User: The target is ComK, a competence protein from Bacillaceae, or possibly one domain of it, and the binder is a 66-residue minibinder.

Target sequence: MKKYAAYTISESTIALLPYTHMEYQTKILDEKGWFYSKQTCWEVIKESCVRDGATYSGKRDAIKSLFSYKQNIPILIDKEKRICAIPSKSPERWDCTWFFYAHVTGYEQHDNTTLLHFRNGQQFQLDSTYYTTKQQLHKAAHIIAYFQLQK

Starting binder: MEKEVTFAFPSGQQEDLLQMLRIMDFEYTENGDGEIVVQFVEDDNDDDDDQKIRQDFLEFLQEDQQ

Folding the sequences together gives this model.
């Protein structure tokens, strides 16, 4: 179990989960195991955007300018490494989970939630409807395609 | 209405683009020339926003052939 004041998002990052704890605010599912950060999920995302050279708002506004997406915008943190973070609901909510496009191999309805399948064989029950999750994944795929294939 | 779009993927990007097609729920096949053929139907049964996202994606792929 690895514990951090700040966690750095990478190609191995699978999901950021809100975590109710005295010291830690985020539990991270990573290919290398579970990690814990004193930052909130929102703070981890915002810091990663800045490390890539733009604020979260800058990245979000660019996507809104290029696409017709209005809410809960997937964020392309690193276009070269295809690191695209997808919020499960409004990023400002305390219970917003972030999951990463590159690790998703499938998704299916599970009552009023969605069961995500990850590349490493793990499954995760996302507290978001199948319809909402489908739209978020479709948005992320288009964003990645746009920047990967852009000329 | 039923449409077909054919792609030749850049070297080293085929698996990534196939993942995108699967995530977006597109049906596709490979033809004898190593190209990917995507078949889709404009369908009123899906949410209009989702169908627009999927259609815009395919139009983008057609314009960005390399």
């Amino acid at each position: 179990m690895k514990k951090y004041a700040a966690y750095t998002i990478s190609e191995s990052t699978i999901a950021l989960l809100p975590y109710t704890h005295m010291e830690y605010q985020t539990k991270i599912l990573d290919e290398k195991g579970w990690f814990y950060s004193k930052q909130t999920c929102w703070e981890v995302i915002k810091e990663s955007c800045v490390r890539d050279g733009a604020t979260y708002s800058g990245k979000r506004d660019a996507i809104k300018s290029l696409f017709s997406y209005k809410q809960n915008i997937p964020i392309l943190i690193d276009k070269e490494k295809r690191i695209c973070a997808i919020p499960s609901k409004s990023p400002e909510r305390w219970d917003c989970t972030w999951f990463f496009y590159a690790h998703v191999t499938g998704y299916e309805q599970h009552d009023n939630t969605t069961l995500l399948h990850f590349r490493n064989g793990q499954q995760f029950q996302l507290d978001s409807t199948y319809y909402t999750t489908k739209q978020q994944l479709h948005k992320a795929a288009h964003i990645i395609a746009y920047f990967q294939l852009q000329k | 209405m039923e449409k077909e779009v054919t792609f030749a993927f850049p070297s080293g990007q085929q698996e990534d683009l196939l993942q995108m097609l699967r995530i977006m729920d597109f049906e596709y096949t490979e033809n004898g020339d190593g190209e990917i053929v995507v078949q889709f139907v404009e369908d009123d049964n899906d949410d209009d926003d989702d169908q627009k996202i999927r259609q815009d994606f395919l139009e983008f792929l057609q314009e960005d052939q390399q």

What does the site look like?

Model: It is mostly helical, centred on the target's stretch from Tyr130 to Leu149, with Tyr101, Ala102 and strand residues such as Arg82 and Tyr107 nearby. The starting binder has no reliable pose. Every structure and binding effect here is computed rather than measured.

User: The start is the incumbent, the best design so far. D49N changes the binder's Asp49, in helix 2, which has no assignable contacts. Upgrade or downgrade?

Model: Neither; a sideways move is predicted. Asparagine removes a charge while keeping the shape, but the binder still has no settled position.

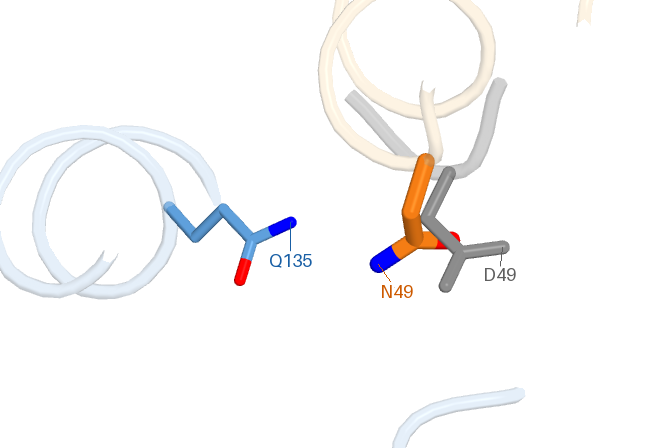
D49N beside the target's Gln135, with the old side chain gray, the new one orange and target residues blue. The close-ups each come from a single predicted structure, whose polar contacts are dashed; the text goes by what most predictions agree on, which may be fewer bonds.

User: D47R/F57M changes Asp47 in a binder loop and Phe57 in helix 2, neither with known partners. Is it affinity-enhancing, affinity-reducing or affinity-neutral?

Model: Affinity-neutral, as modelled. The flexible, nonpolar Met57 lies against the target's Ala141 and Ala145, while Arg47 finds no lasting partner. That patch is apparently too little to matter.

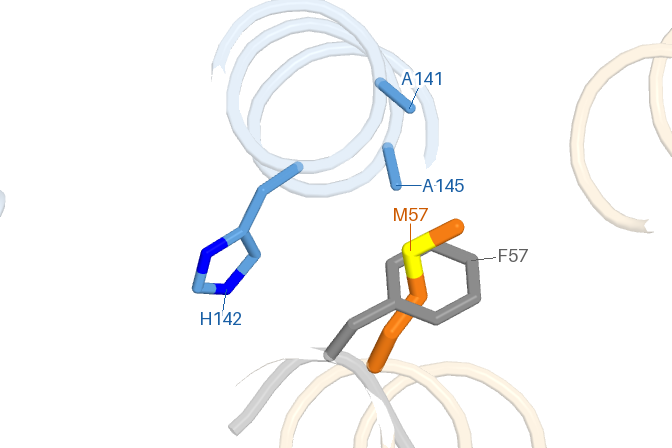
F57M with the target's Ala141, His142 and Ala145.

User: Q19R/F57M pairs that methionine with a swap at Gln19, in binder helix 1, again with no earlier contacts to compare. Does it bind better than the incumbent?

Model: No, they're predicted to be on par. Arg19 rests on the target's Tyr101 and Ala102 and hydrogen-bonds to the backbone of its Tyr101 and Val104. Met57 meets the target's His142 and Ala145. The contacts don't explain why no gain follows.

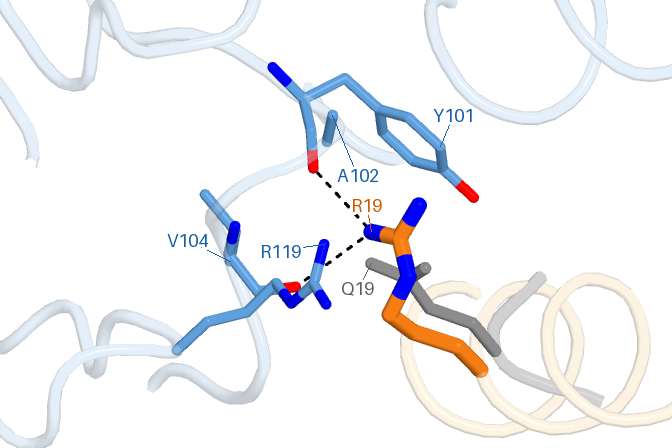
Q19R with the target's Tyr101, Ala102, Val104 and Arg119.

User: D47I/F57Y returns to the binder's Asp47 and Phe57, both unplaced in the incumbent. Is it a neutral change?

Model: No, it's predicted to be detrimental. It makes the loop greasier and adds a hydroxyl to the ring, but with no dependable pose, neither swap can be singled out.

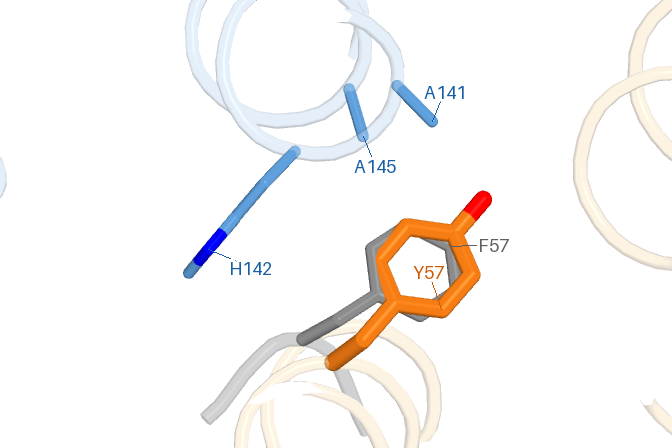
F57Y with the target's Ala141, His142 and Ala145.

User: D16Y/I23Y replaces the binder's Asp16 and Ile23, both in helix 1 and without defined contacts. What would you expect?

Model: Expect roughly unchanged binding. Two large aromatic rings offer more surface to bury, yet the model still cannot place the binder.

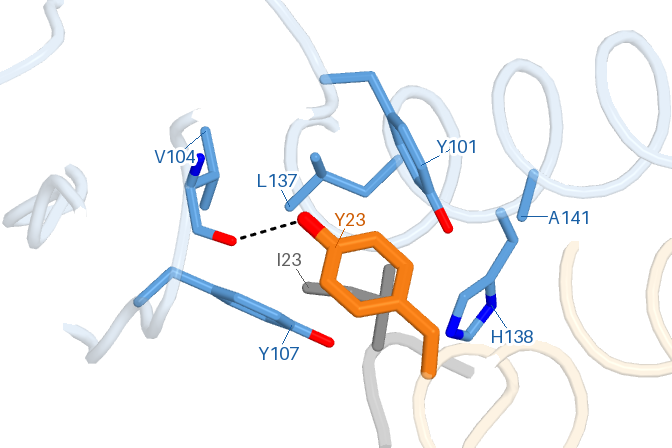
I23Y with the target's Tyr101, Val104, Tyr107, Leu137, His138 and Ala141.

User: Q13K/L61P alters Gln13 in binder helix 1 and Leu61 in helix 2, whose partners are also unknown. It would impair recognition of the target: true?

Model: True, recognition is predicted to suffer, and the pose stays uncertain. Proline lacks the backbone hydrogen a helix needs and may disrupt helix 2, though the added lysine could also contribute.

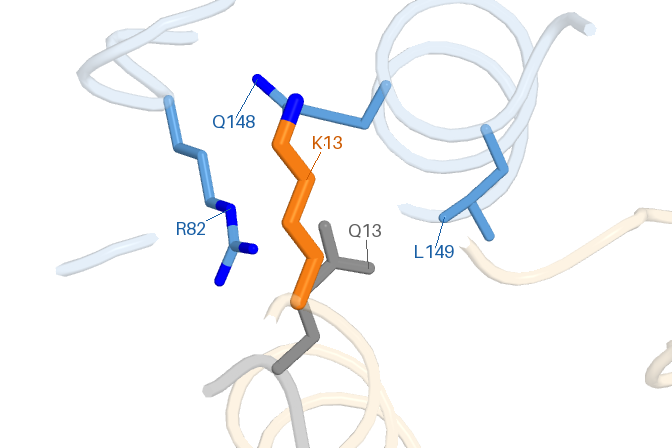
Q13K with the target's Arg82, Gln148 and Leu149.

User: M20A shortens the binder's Met20, in helix 1, which has no established contacts. Upgrade or downgrade?

Model: A predicted upgrade, and the mutant becomes the incumbent. The binder now takes a defined pose, with the backbone of Ala20 hydrogen-bonded to the target's Tyr101. Methionine probably holds the helix too far out, whereas alanine lets neighbouring side chains reach the surface.

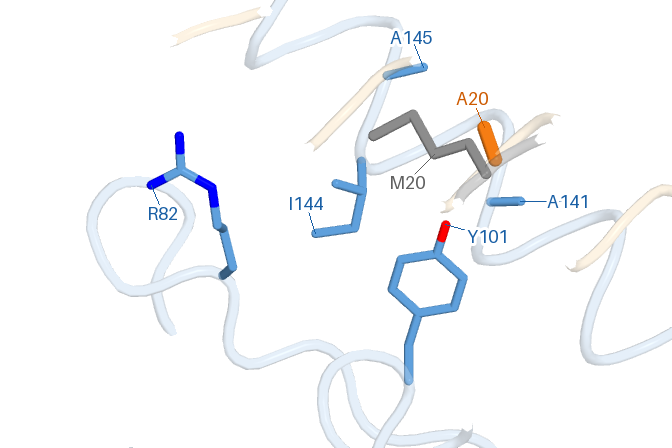
M20A with the target's Arg82, Tyr101, Ala141, Ile144 and Ala145.

User: A20L/M24I changes that alanine, with its backbone bond, and the binder's Met24, which sits in the same helix against the target's His138, Ala141 and His142. How would you categorise it?

Model: Strongly affinity-reducing in the prediction, with the defined pose lost. Leucine may bring back the crowding at position 20, and branched isoleucine may fit poorly where methionine bends. Their effects can't be separated.

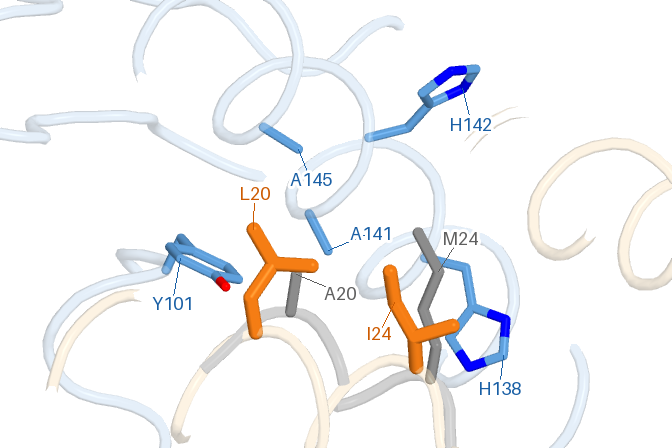
A20L/M24I with the target's Tyr101, His138, Ala141, His142 and Ala145.

User: M24Q changes only the binder's Met24, with those same three partners. Is this the better binder?

Model: No, it's modelled as a poorer one. Gln24 keeps the target's His138 and Ala141 but loses His142. The binder's Asp25 gains a hydrogen bond to the target's Tyr107, while its Phe9 and Asp16 come away from the target's Leu149 and Gln148 respectively. Glutamine has similar reach, so its polar tip is the likely problem.

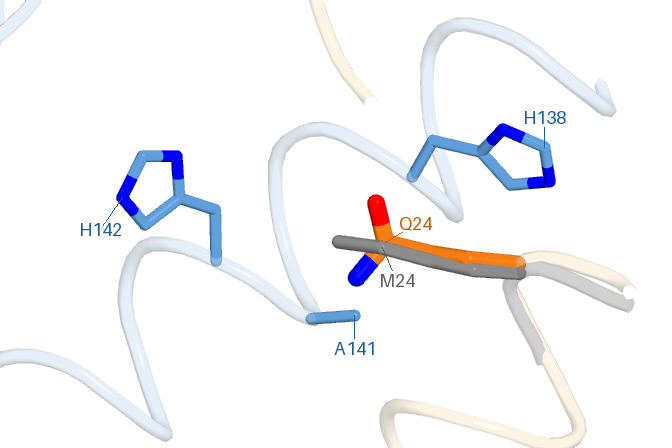
M24Q with the target's His138, Ala141 and His142.

User: In the incumbent, the binder's Phe57 rests on the target's His142 and Ala145. Is F57Y alone neutral?

Model: No, it's predicted to be highly detrimental, and the binder no longer docks convincingly. The only addition is a hydroxyl, which plausibly lacks room or a hydrogen-bond partner here. That also fits the predicted decline with D47I/F57Y.

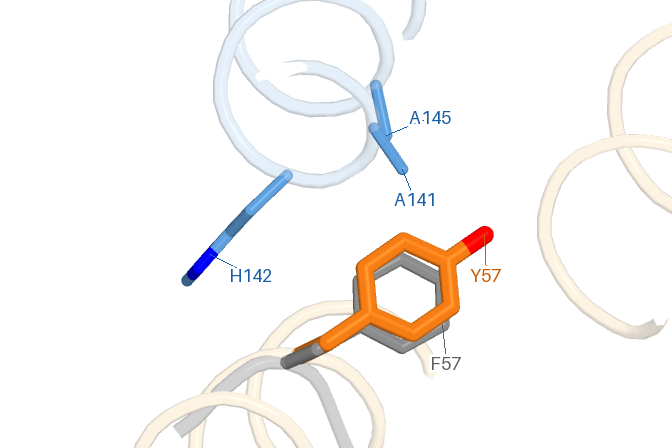
F57Y with the target's Ala141, His142 and Ala145.

User: The binder's Ile23 nestles among the target's Tyr101, Val104, Leu137 and Ala141, and its backbone hydrogen-bonds to the target's Tyr107 and His138. What would you expect from I23E?

Model: Expect much weaker binding, with no reliable pose left. Glutamate would have to shed its water and bury a charge in a largely nonpolar pocket, which is probably too costly.

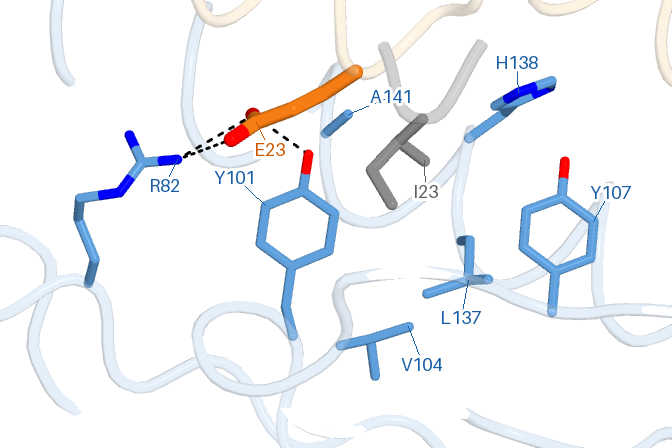
I23E with the target's Tyr101, Val104, Tyr107, Leu137, His138 and Ala141.

User: The binder's Leu17, in helix 1, touches the target's Leu149. L17F would impair recognition: true?

Model: True, according to the model. Phe17 reaches the target's Ala145 as well as Leu149, and the binder's Phe60 and Asp64 pick up the target's His142 and Leu149 respectively. However, the binder's Phe9 and Gln13 lose that leucine, and its Ile23 loses the target's Ala141. The larger ring seems to make its contacts by displacing its neighbours.

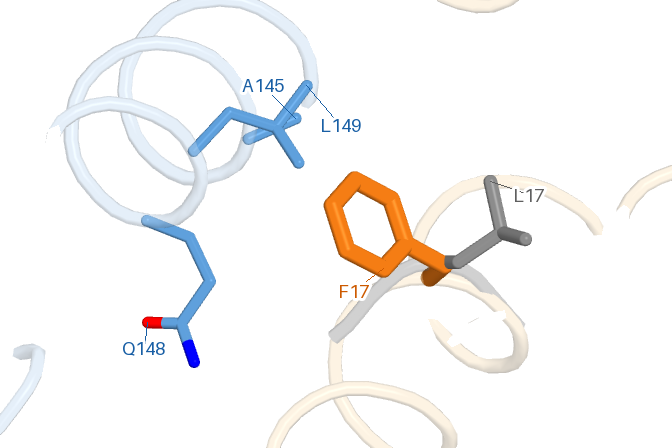
L17F with the target's Ala145, Gln148 and Leu149.

User: Q13E/I23V changes the binder's Ile23 in its pocket, plus Gln13, which touches the target's Leu149 and hydrogen-bonds to the backbone of its Gln148. Upgrade or downgrade?

Model: A large predicted downgrade, leaving the pose unresolved. Glutamate cannot donate a hydrogen bond to a backbone carbonyl as glutamine can, and valine may underfill the pocket. Either or both could be responsible.

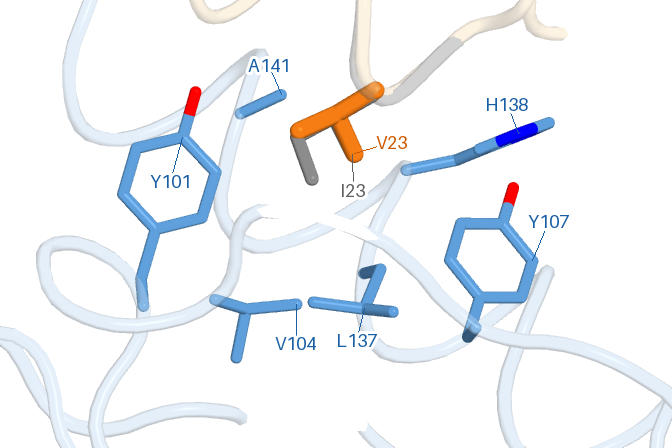
I23V with the target's Tyr101, Val104, Tyr107, Leu137, His138 and Ala141.

User: Next is E35R/D50V. The binder's Glu35, in strand 3, has no regular partner. Its Asp50, in helix 2, forms a salt bridge with the target's Lys134 and a hydrogen bond with its His138. Which category?

Model: Affinity-enhancing, as computed, so both swaps join the incumbent. Val50 packs against the target's Lys134, Gln135 and His138, although the binder's Ile23 loses its backbone bond to that histidine. Covering these side chains may be worth more than an exposed salt bridge. Arg35 makes no persistent contact, but an indirect contribution can't be excluded.

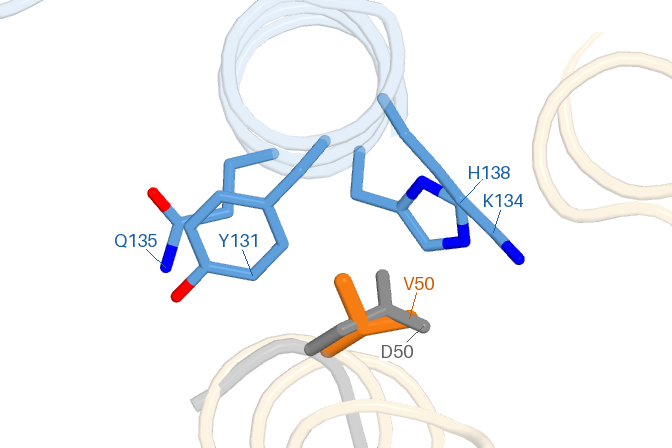
D50V with the target's Tyr131, Lys134, Gln135 and His138.

User: Consider Q19H/D25Q. The binder's Gln19 touches the target's Tyr101 and hydrogen-bonds to its Arg119 and to the backbone of its Tyr101 and Val104. Asp25, in a binder loop, has no steady contact. Does the mutant beat the incumbent?

Model: Yes, it's predicted to be the better binder, and both swaps are kept. His19 lies on the target's Tyr101 and Ala102, retaining only the Val104 bond. Gln25 hydrogen-bonds to the target's Tyr107, Tyr130 and Lys134, and the backbone of the binder's Met24 gains a bond to the target's His138. Glutamine's longer reach and ability to both donate and accept may help, as may the histidine's flat ring.

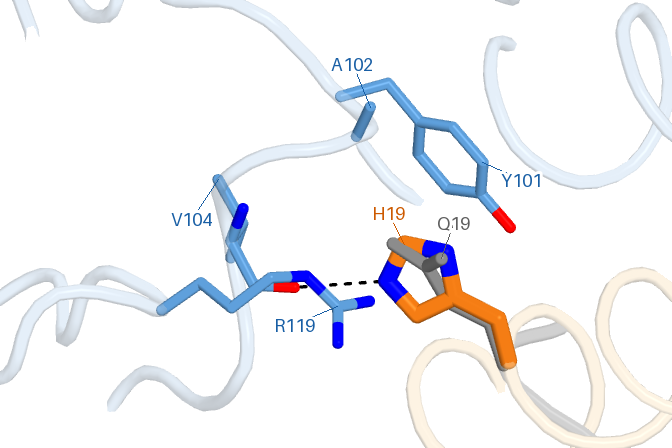
Q19H with the target's Tyr101, Ala102, Val104 and Arg119.

User: The binder's Glu15, in helix 1, has no consistent contact with the target. Is E15A neutral?

Model: Yes, neutral in the model, so the incumbent stands. Ala15 finds no partner either, and alanine suits a helix, so there is probably little to gain or lose.

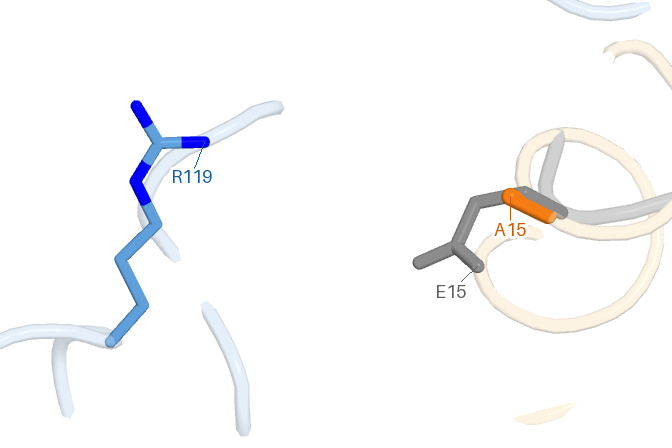
E15A with the target's Arg119.

User: In D16L/D49E, the binder's Asp16 starts out touching the target's Arg82 and Gln148, with a salt bridge to the arginine. Its Asp49 only grazes the target's Gln135. What would you expect?

Model: Expect about the same binding, so neither swap is kept. Leu16 trades the salt bridge for packing on the target's Arg82, Ile144, Ala145 and Gln148. The longer Glu49 touches and hydrogen-bonds to the target's Gln135 and forms a salt bridge with its Lys139. Elsewhere the binder's Asp64 gains the target's Leu149, its Phe9 loses that leucine, and its Ile23 loses the target's Ala141. Gains and losses may simply cancel.

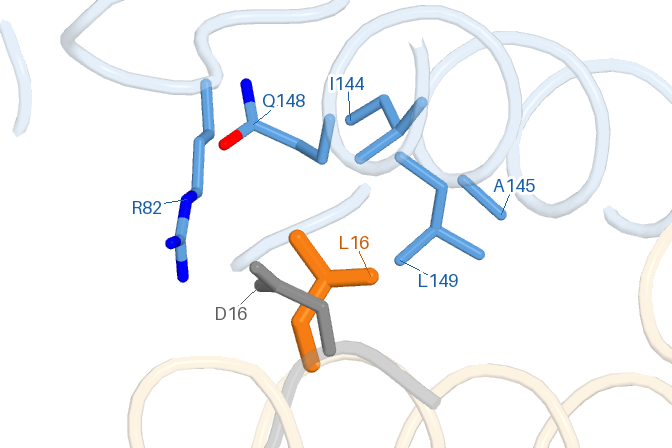
D16L with the target's Arg82, Ile144, Ala145, Gln148 and Leu149.

User: D56I/D64L replaces two aspartates in binder helix 2. Asp56 brushes the target's His142, and Asp64 lightly touches its Leu149 and Gln150. This would impair recognition: true?

Model: Not true; recognition is predicted to improve, making this the incumbent. Leu64 packs onto both its target neighbours, while Ile56 still only skims the histidine. The binder's Gln13 gains a hydrogen bond to the backbone of the target's Leu149. Its Gln25 and Asp47 lose bonds to the target's Tyr107 and Gln135 respectively, and its Phe57 leaves the target's His142. Leucine probably suits the nonpolar Leu149 better than a charge does, though neither swap appears alone.

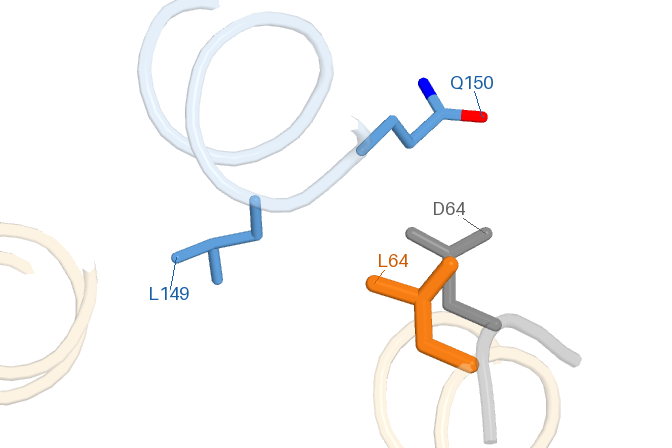
D64L with the target's Leu149 and Gln150.

User: Which design is best overall?

Model: The one carrying Q19H/M20A/D25Q/E35R/D50V/D56I/D64L. It is predicted to bind far better than the start, with a confidently modelled interface.

Final binder: MEKEVTFAFPSGQQEDLLHALRIMQFEYTENGDGRIVVQFVEDDNDDDDVQKIRQIFLEFLQELQQ

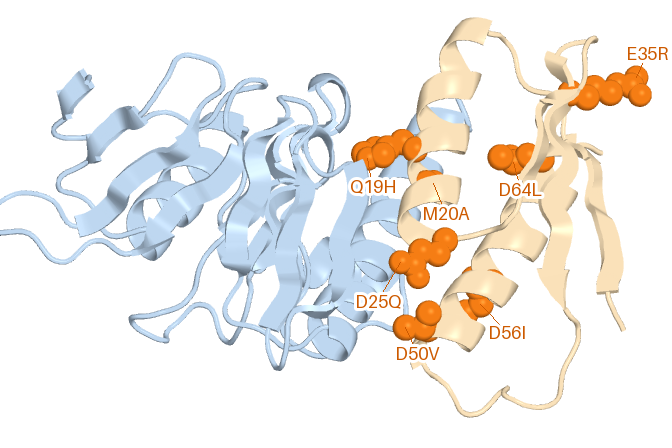
The whole final complex, with the target pale blue, the binder pale orange and side chains that differ from the start as orange spheres.

User: So what does this target want from a binder?

Model: The predictions favor two helices laid against the site, with nonpolar side chains at the centre. In binder helix 1, they favor a small residue at position 20, isoleucine at 23 in the pocket by the target's Tyr101, Val104, Leu137 and Ala141, and methionine at 24 over its His138 and His142.

In binder helix 2, the favored design has Val50 and Ile53 against the target's His138, and Phe57 on its Ala145. The binder's Phe60 and Leu64 join its Phe9 and Leu17 around the target's Leu149. At the edges, the binder's Gln13, His19 and Gln25 supply hydrogen bonds, and its Asp16 pairs with the target's Arg82. Several of these preferences rest on paired swaps or on contacts alone.

The predictions argue against bulk at binder positions 17 and 20, a negative charge at 23, a polar tip at 24 and a ring hydroxyl at 57. Extra contacts alone do not ensure a predicted gain, especially when existing ones are lost.